A binder for this site on Deinococcus phosphatidylserine decarboxylase had to match a chemically mixed surface, where strands and loops presented tryptophan rings, small nonpolar groups, charged side chains and backbone hydrogen-bonding groups close together.

Target sequence: MARKWDSRMNRSGGAGRWLLMAAGLTGLAAAYYQRSYRYRDPVRLLPDTAGLVAPADGTVTLVRWVEGGQVKTPAGQTEFSLESLGLQMEQGWLIGVTPGPLSARYVYAPADGTLRAPVRTERPTTFPLTPGKTAELDLLTLPSEPGWAVTLAQAGGRLQARTYFGGGQDIRRGNKLAFLERGGLVLLTCRDDFRPAVTVGEKVVGGQTVLGAPATTTG

Starting minibinder, 68 residues: MTKREALEKYKGYAFMFYDSYYYDDPDAKFLGFFEKGDYRYEIRRSKNLPPNILPVYRISKEEYERRR

Predicted complex (target, then binder):
């Protein structure tokens, strides 16, 4: 009869306890992230500088010229129409910010304005994320007077966002417009009375980083 | 030059940004390079855009060093 309760120098028993403790700590960290951290609301200090502020934390992923309602390539060809975003703007800029996994998930008003009714496209929009790679995006556009809009986008599923303002409401630069439950892409559309100064690859802080300067009015 | 120096040199202009691999314009004229952190950028002029809009391409450090 083998000694059933005979004690062994059991590296697997010790390793088993360490693995269970590690799994427990990982579970607590994941629970903390899901219940608390992703909802955090860091203190933001609005800049004194005039201009549009970043609508979200993240990395600038695109800065595109818009002409005739069309987002332009460097060769002057049309990449896609702003109508795909639920927008009508003759001329201006499209700037994209991609939040990172540890970014705060609030979306901020880039400028003062009066919101118009949110616009949801009837079907996912094909969008060029990077050269040679497109995605089908579920979109929600938050247009504002005068002349800017923030578009929330989600690849690979339905956009899950909570919005805080309805059409007709006045907002101030830095006000929270929305919360992105699953992250996503945040696009800023603005008029050509603005000169972008951010570069692709640059990290920005929502509500704080000024994306450029007002364009010269009369000289 | 740095990004700050480029913005000053091209004060009357605005930059739009692309990766050069897919949006190249063979008729575009090279104007210069600038850098920001670990990134390198190439400024061009396109006849198919308004004259104050300059396409800027993010390029690899290898390409920058080869061409600078």
């Amino acid at each position: 009869m083998a000694r059933k309760w005979d004690s062994r120098m059991n590296r697997s028993g010790g390793a088993g306890r360490w693995l269970l403790m590690a799994a427990g700590l990982t579970g607590l960290a994941a629970a903390y992230y899901q219940r608390s951290y992703r909802y955090r609301d860091p203190v933001r200090l609005l800049p004194d500088t005039a201009g549009l502020v970043a609508p979200a934390d993240g990395t600038v992923t695109l800065v595109r010229w818009v002409e005739g309602g069309q987002v332009k390539t460097p060769a002057g060809q049309t990449e896609f129409s702003l109508e795909s975003l639920g927008l009508q703007m003759e001329q201006g800029w499209l700037i994209g910010v991609t939040p990172g996994p540890l970014s705060a998930r609030y979306v901020y008003a880039p400028a003062d304005g009066t919101l118009r009714a949110p616009v949801r496209t009837e079907r996912p929009t094909t969008f060029p994320l990077t050269p040679g790679k497109t995605a089908e995006l579920d979109l929600l556009t938050l247009p504002s007077e005068p002349g800017w809009a923030v578009t929330l986008a989600q690849a690979g599923g339905r956009l899950q966002a909570r919005t805080y303002f309805g059409g007709g409401q006045d907002i101030r630069r830095g006000n929270k417009l929305a919360f992105l439950e699953r992250g996503g892409l945040v696009l800023l559309t603005c008029r050509d009375d603005f000169r972008p100064a951010v570069t692709v690859g640059e990290k920005v802080v929502g509500g704080q980083t000024v994306l450029g300067a007002p364009a010269t009015t009369t000289g | 030059m740095t990004k700050r120096e480029a913005l000053e040199k091209y004060k009357g202009y605005a930059f739009m940004f692309y990766d050069s691999y897919y949006y190249d314009d063979p008729d575009a004229k090279f104007l210069g390079f600038f850098e920001k952190g670990d990134y390198r950028y190439e400024i061009r002029r396109s006849k198919n855009l308004p004259p104050n809009i300059l396409p800027v391409y993010r390029i690899s450090k290898e390409e920058y060093e080869r061409r600078r």

All structures and binding changes were computed from predicted interfaces, not measured. Each variant introduced substitutions into the incumbent, the best binder so far, and was carried forward only if it improved on it.

## Variant 1: Met16Phe

Met16Phe weakened the modelled interaction. Methionine had rested against target Trp65 and Lys72. The ring reached more residues, but neighboring binder Phe17 lost its backbone hydrogen bond with target Val63, suggesting that the rigid bulk disturbed strand pairing.

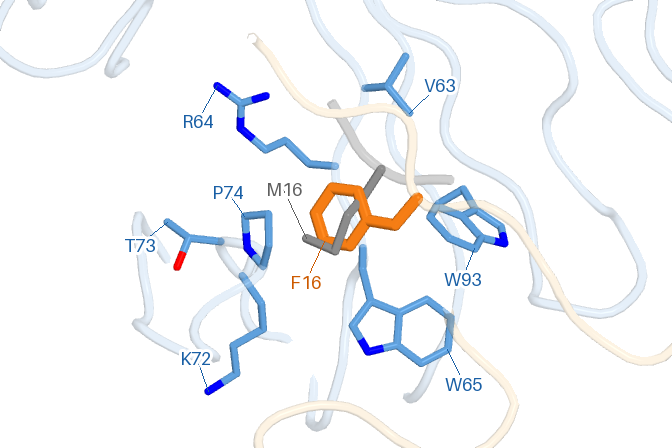
Met16Phe near target Val63, Trp65 and Lys72, with the old side chain gray, the new orange and target residues blue. Only one of the repeated predictions is pictured each time, with dashes for its possible hydrogen bonds; the text follows the consensus of the predictions, so the two can differ.

## Variant 2: Leu7Tyr/Tyr41Pro

With Leu7Tyr/Tyr41Pro, the modelled interface deteriorated sharply. Leucine had touched target Ala197, and tyrosine had hydrogen-bonded to target Thr199 and Val200. No reliable pose emerged. Proline, lacking an amide hydrogen, may have disrupted its strand, although either substitution could have been responsible.

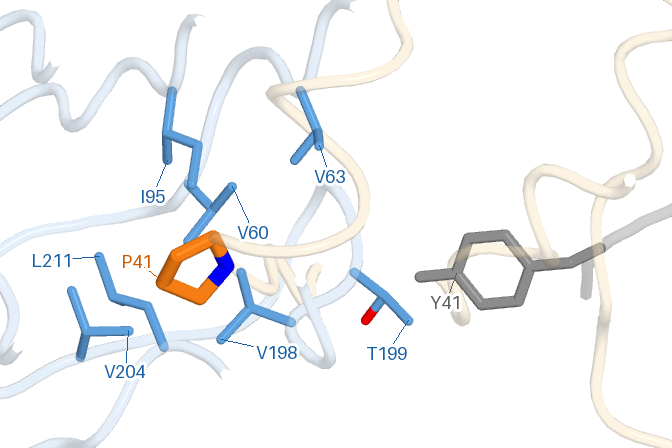
Tyr41Pro superimposed on the earlier pose, near target Val198 and Thr199.

## Variant 3: Met16Asn/Asn48Lys

Met16Asn/Asn48Lys was computed to be highly unfavorable. The binder could not be placed with confidence. Plausible costs were the loss of methionine's nonpolar contact with target Trp65 and of binder Asn48's hydrogen bond to the target Ala75 backbone.

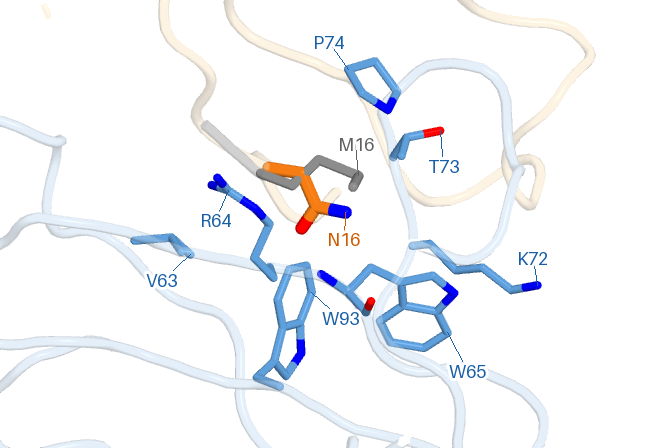
Met16Asn superimposed on the earlier pose, near target Trp65 and Lys72.

## Variant 4: Tyr41Met

Tyr41Met was expected to hurt binding. Tyrosine had packed against target Thr199 and hydrogen-bonded to both that residue and the Val200 backbone. Methionine only grazed them, probably because it offered neither a broad ring nor a hydroxyl.

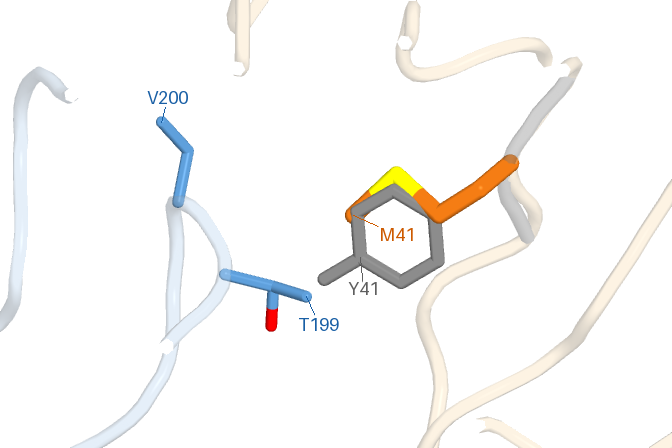
Tyr41Met beside target Thr199 and Val200.

## Variant 5: Asp25Phe/Tyr39Phe

The modelled interaction became much weaker with Asp25Phe/Tyr39Phe. The original residues had contacted target Ala75 and Gly201, respectively. A charge and a hydroxyl were removed together, and without a dependable pose the cause remained unresolved.

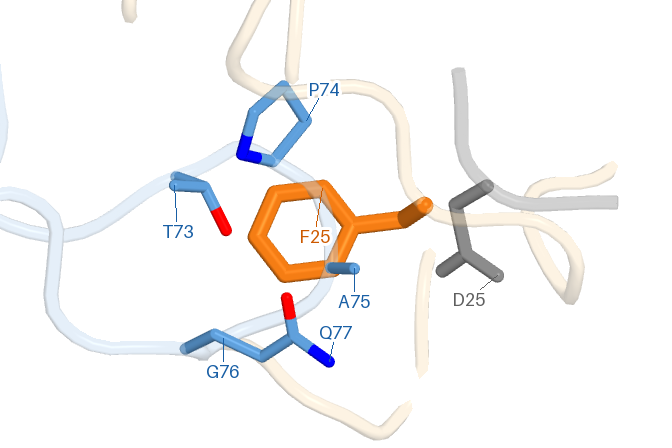
Asp25Phe superimposed on the earlier pose, near target Pro74 and Ala75.

## Variant 6: Tyr18His

Tyr18His left the modelled interaction essentially unchanged, and the incumbent stayed. Histidine still lay against target Arg64 and Pro74, but gave up the Thr73 contact and the hydrogen bond to the Lys72 backbone, which were apparently dispensable.

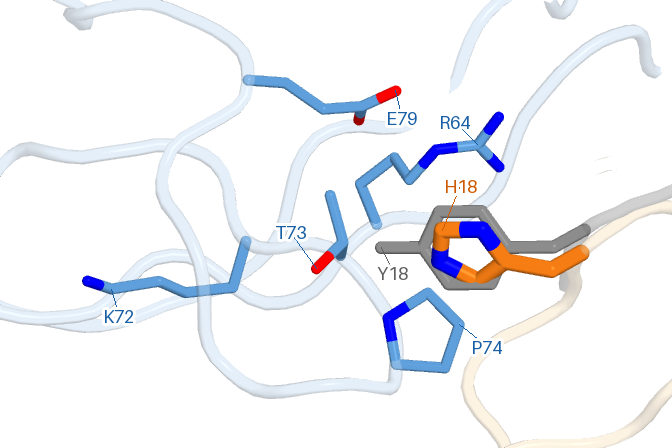
Tyr18His among target Arg64, Lys72, Thr73 and Pro74.

## Variant 7: Arg44Lys

Arg44Lys was computed to be favorable and gave a new incumbent. Neither positively charged side chain made a persistent target contact from this position in the binder's third strand, so the contacts did not explain the gain.

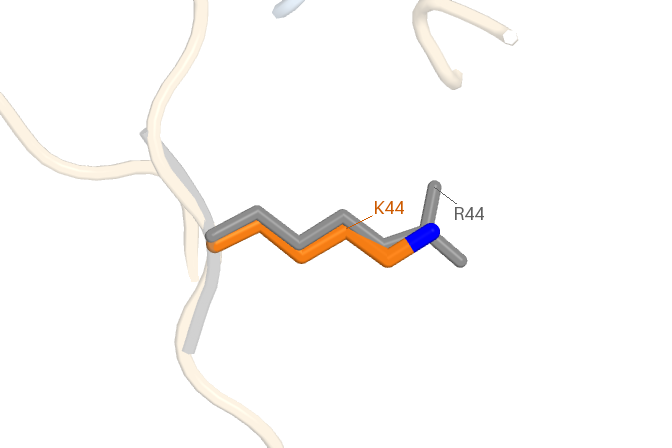
Arg44Lys, with no target residue near enough to draw.

## Variant 8: Tyr22Asn/Tyr23His

Tyr22Asn/Tyr23His greatly weakened the modelled interaction. In this binder loop, asparagine still met target Pro131, while histidine kept target Pro74 but lost Thr73. Binder Leu7 and Tyr39 also lost contacts, so the smaller side chains may have altered how the whole binder sat.

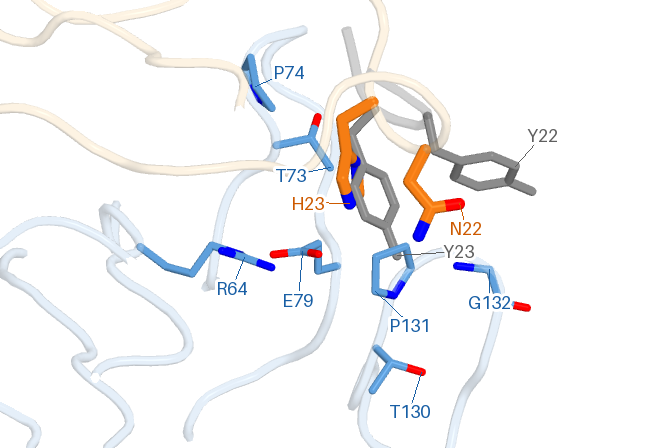
Tyr22Asn/Tyr23His near target Thr73, Pro74 and Pro131.

## Variant 9: Lys36Arg/Ile53Leu

Lys36Arg/Ile53Leu was expected to hurt considerably. Arginine gained hydrogen bonds to target Thr199 and Gly201, and leucine, like isoleucine, touched target Trp65 and Trp93. However, binder Met16 and Tyr23 lost target Pro74, and binder Tyr39 lost target Gly201. The lost packing may have outweighed the new bonds.

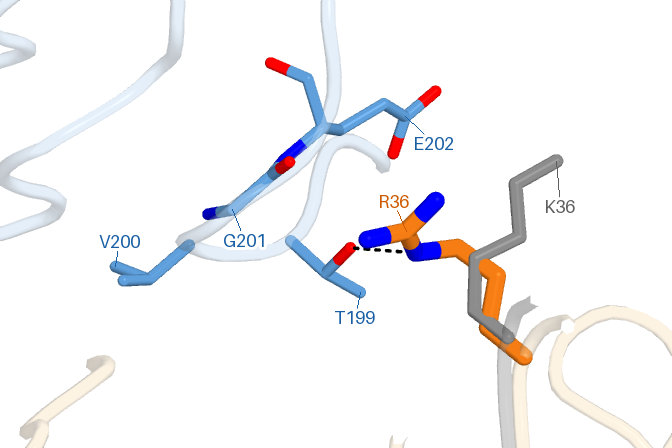
Lys36Arg beside target Thr199, Gly201 and Glu202.

## Variant 10: Phe15Asp

The modelled interface deteriorated markedly with Phe15Asp. Neither side chain made much target contact, yet the binder's helix lost hydrogen bonds to target Arg195 and Ala197 and its salt bridge to Glu202, despite gains elsewhere. Phenylalanine may have supported the fold that positioned the helix.

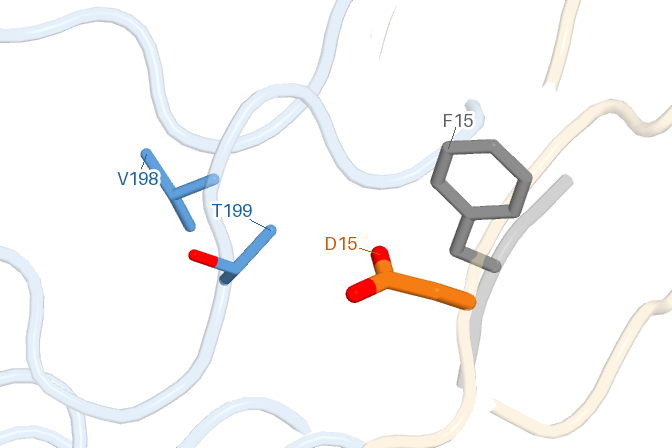
Phe15Asp near target Val198 and Thr199.

## Variant 11: Tyr22Met/Tyr57Ile

Tyr22Met/Tyr57Ile was computed to be strongly unfavorable. Methionine failed to maintain tyrosine's contact with target Pro131, whereas isoleucine still reached target Pro74. Aromatic faces pack well against proline rings, so losing either tyrosine could have mattered.

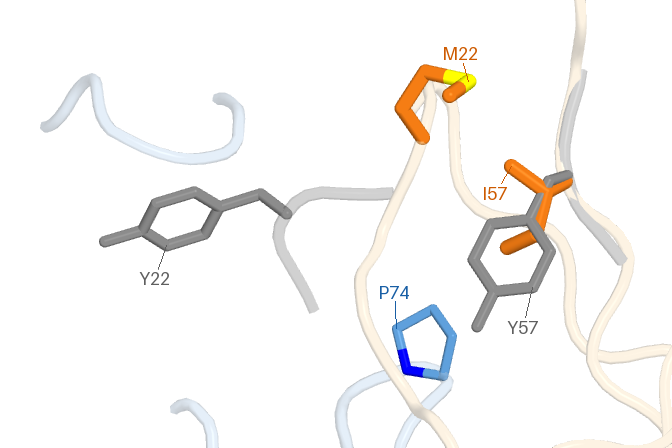
Tyr22Met/Tyr57Ile with target Pro74, the old binder superimposed on the new pose.

## Variant 12: Lys3Gln

Lys3Gln made the modelled interaction far weaker. Glutamine preserved the hydrogen bond to the target Ala197 backbone and the Thr199 contact, but could not form lysine's salt bridge with target Glu202. Charge therefore seemed important, though binder Tyr41 and Asn48 each lost a hydrogen bond too.

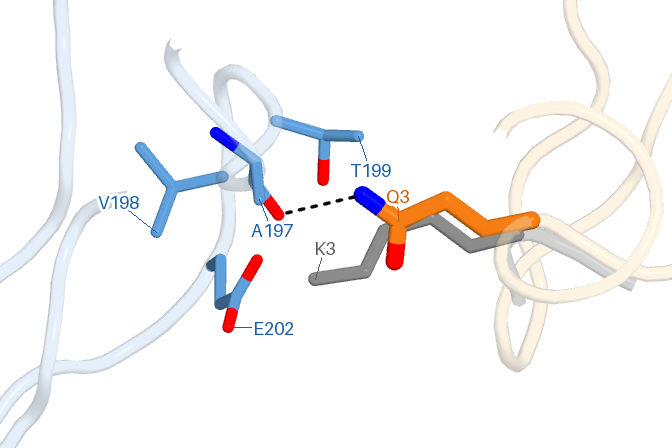
Lys3Gln near target Ala197, Thr199 and Glu202.

## Variant 13: Tyr18Glu

Tyr18Glu was computed to be roughly neutral and was not retained. Glutamate exchanged tyrosine's hydrogen bonds for a salt bridge with target Arg64 while still touching Pro74. That gain may have been offset as binder Phe17 lost its backbone hydrogen bonds to target Val63 and Arg64.

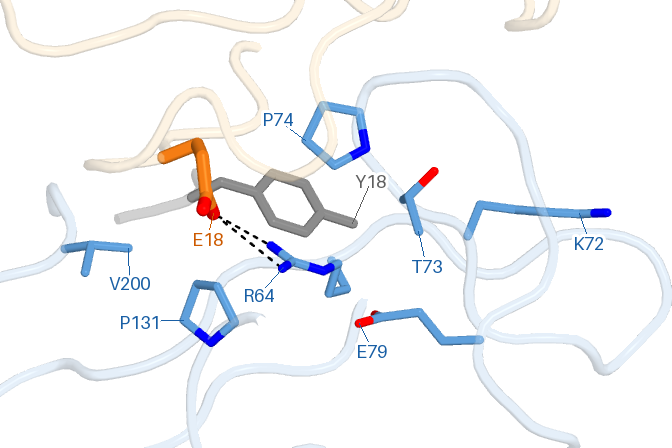
Tyr18Glu among target Arg64, Lys72, Pro74 and Glu79.

## Variant 14: Phe17Val/Tyr22Trp

With Phe17Val/Tyr22Trp, the modelled interface improved, and both substitutions entered the incumbent. Valine, well suited to strands, kept the backbone hydrogen bonds to target Val63 and Arg64 while giving up contact with Val198. Tryptophan's larger ring covered target Thr130 as well as Pro131. Either or both could have supplied the benefit.

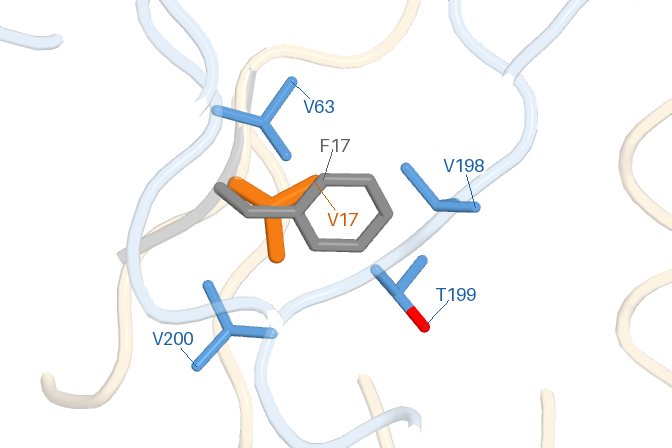
Phe17Val near target Val63, Val198, Thr199 and Val200.

## Variant 15: Ser46Val/Pro50Val

Ser46Val/Pro50Val was expected to hurt severely. Serine had hydrogen-bonded to the target Pro74 backbone, and proline had rested on target Trp65 and Glu67. Removing a hydroxyl and a backbone constraint may have unsettled this binder loop, but no trustworthy pose was available to show it.

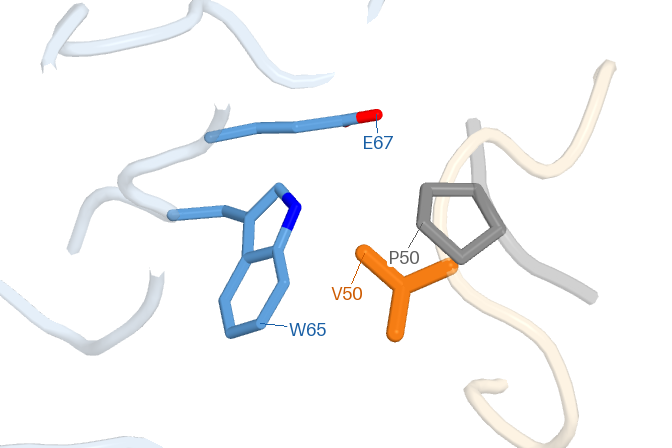
Pro50Val beside target Trp65 and Glu67.

## The resulting design

The best design was variant 14, carrying Phe17Val/Tyr22Trp/Arg44Lys. Its interface was confidently predicted, and its modelled interaction was far stronger than that of the starting binder.

Final sequence: MTKREALEKYKGYAFMVYDSYWYDDPDAKFLGFFEKGDYRYEIKRSKNLPPNILPVYRISKEEYERRR

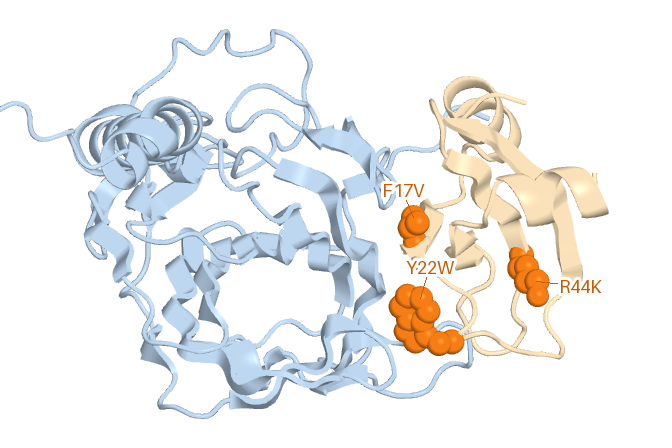
The final complex, with the target pale blue, the binder pale orange and the substituted side chains as orange spheres.

The predictions favored a binder whose backbone at position 17 paired with target Val63, with valine or phenylalanine there and flexible methionine at 16 against the target's tryptophans. They also favored positively charged Lys3 opposite target Glu202, and Tyr41's ring and hydroxyl at target Thr199 and Val200. Evidence from paired substitutions pointed less directly to large aromatics at binder positions 22, 23 and 57 against target Pro131 and Pro74, and to preserving the loop containing Ser46 and Pro50. Binder position 18 tolerated histidine or glutamate, and lysine was preferred to arginine at 44.

The changes to avoid, according to the predictions, were neutralizing position 3, placing phenylalanine at 16, replacing Tyr41 and putting aspartate at 15. New local contacts offered no computed advantage when they came at the expense of strand pairing.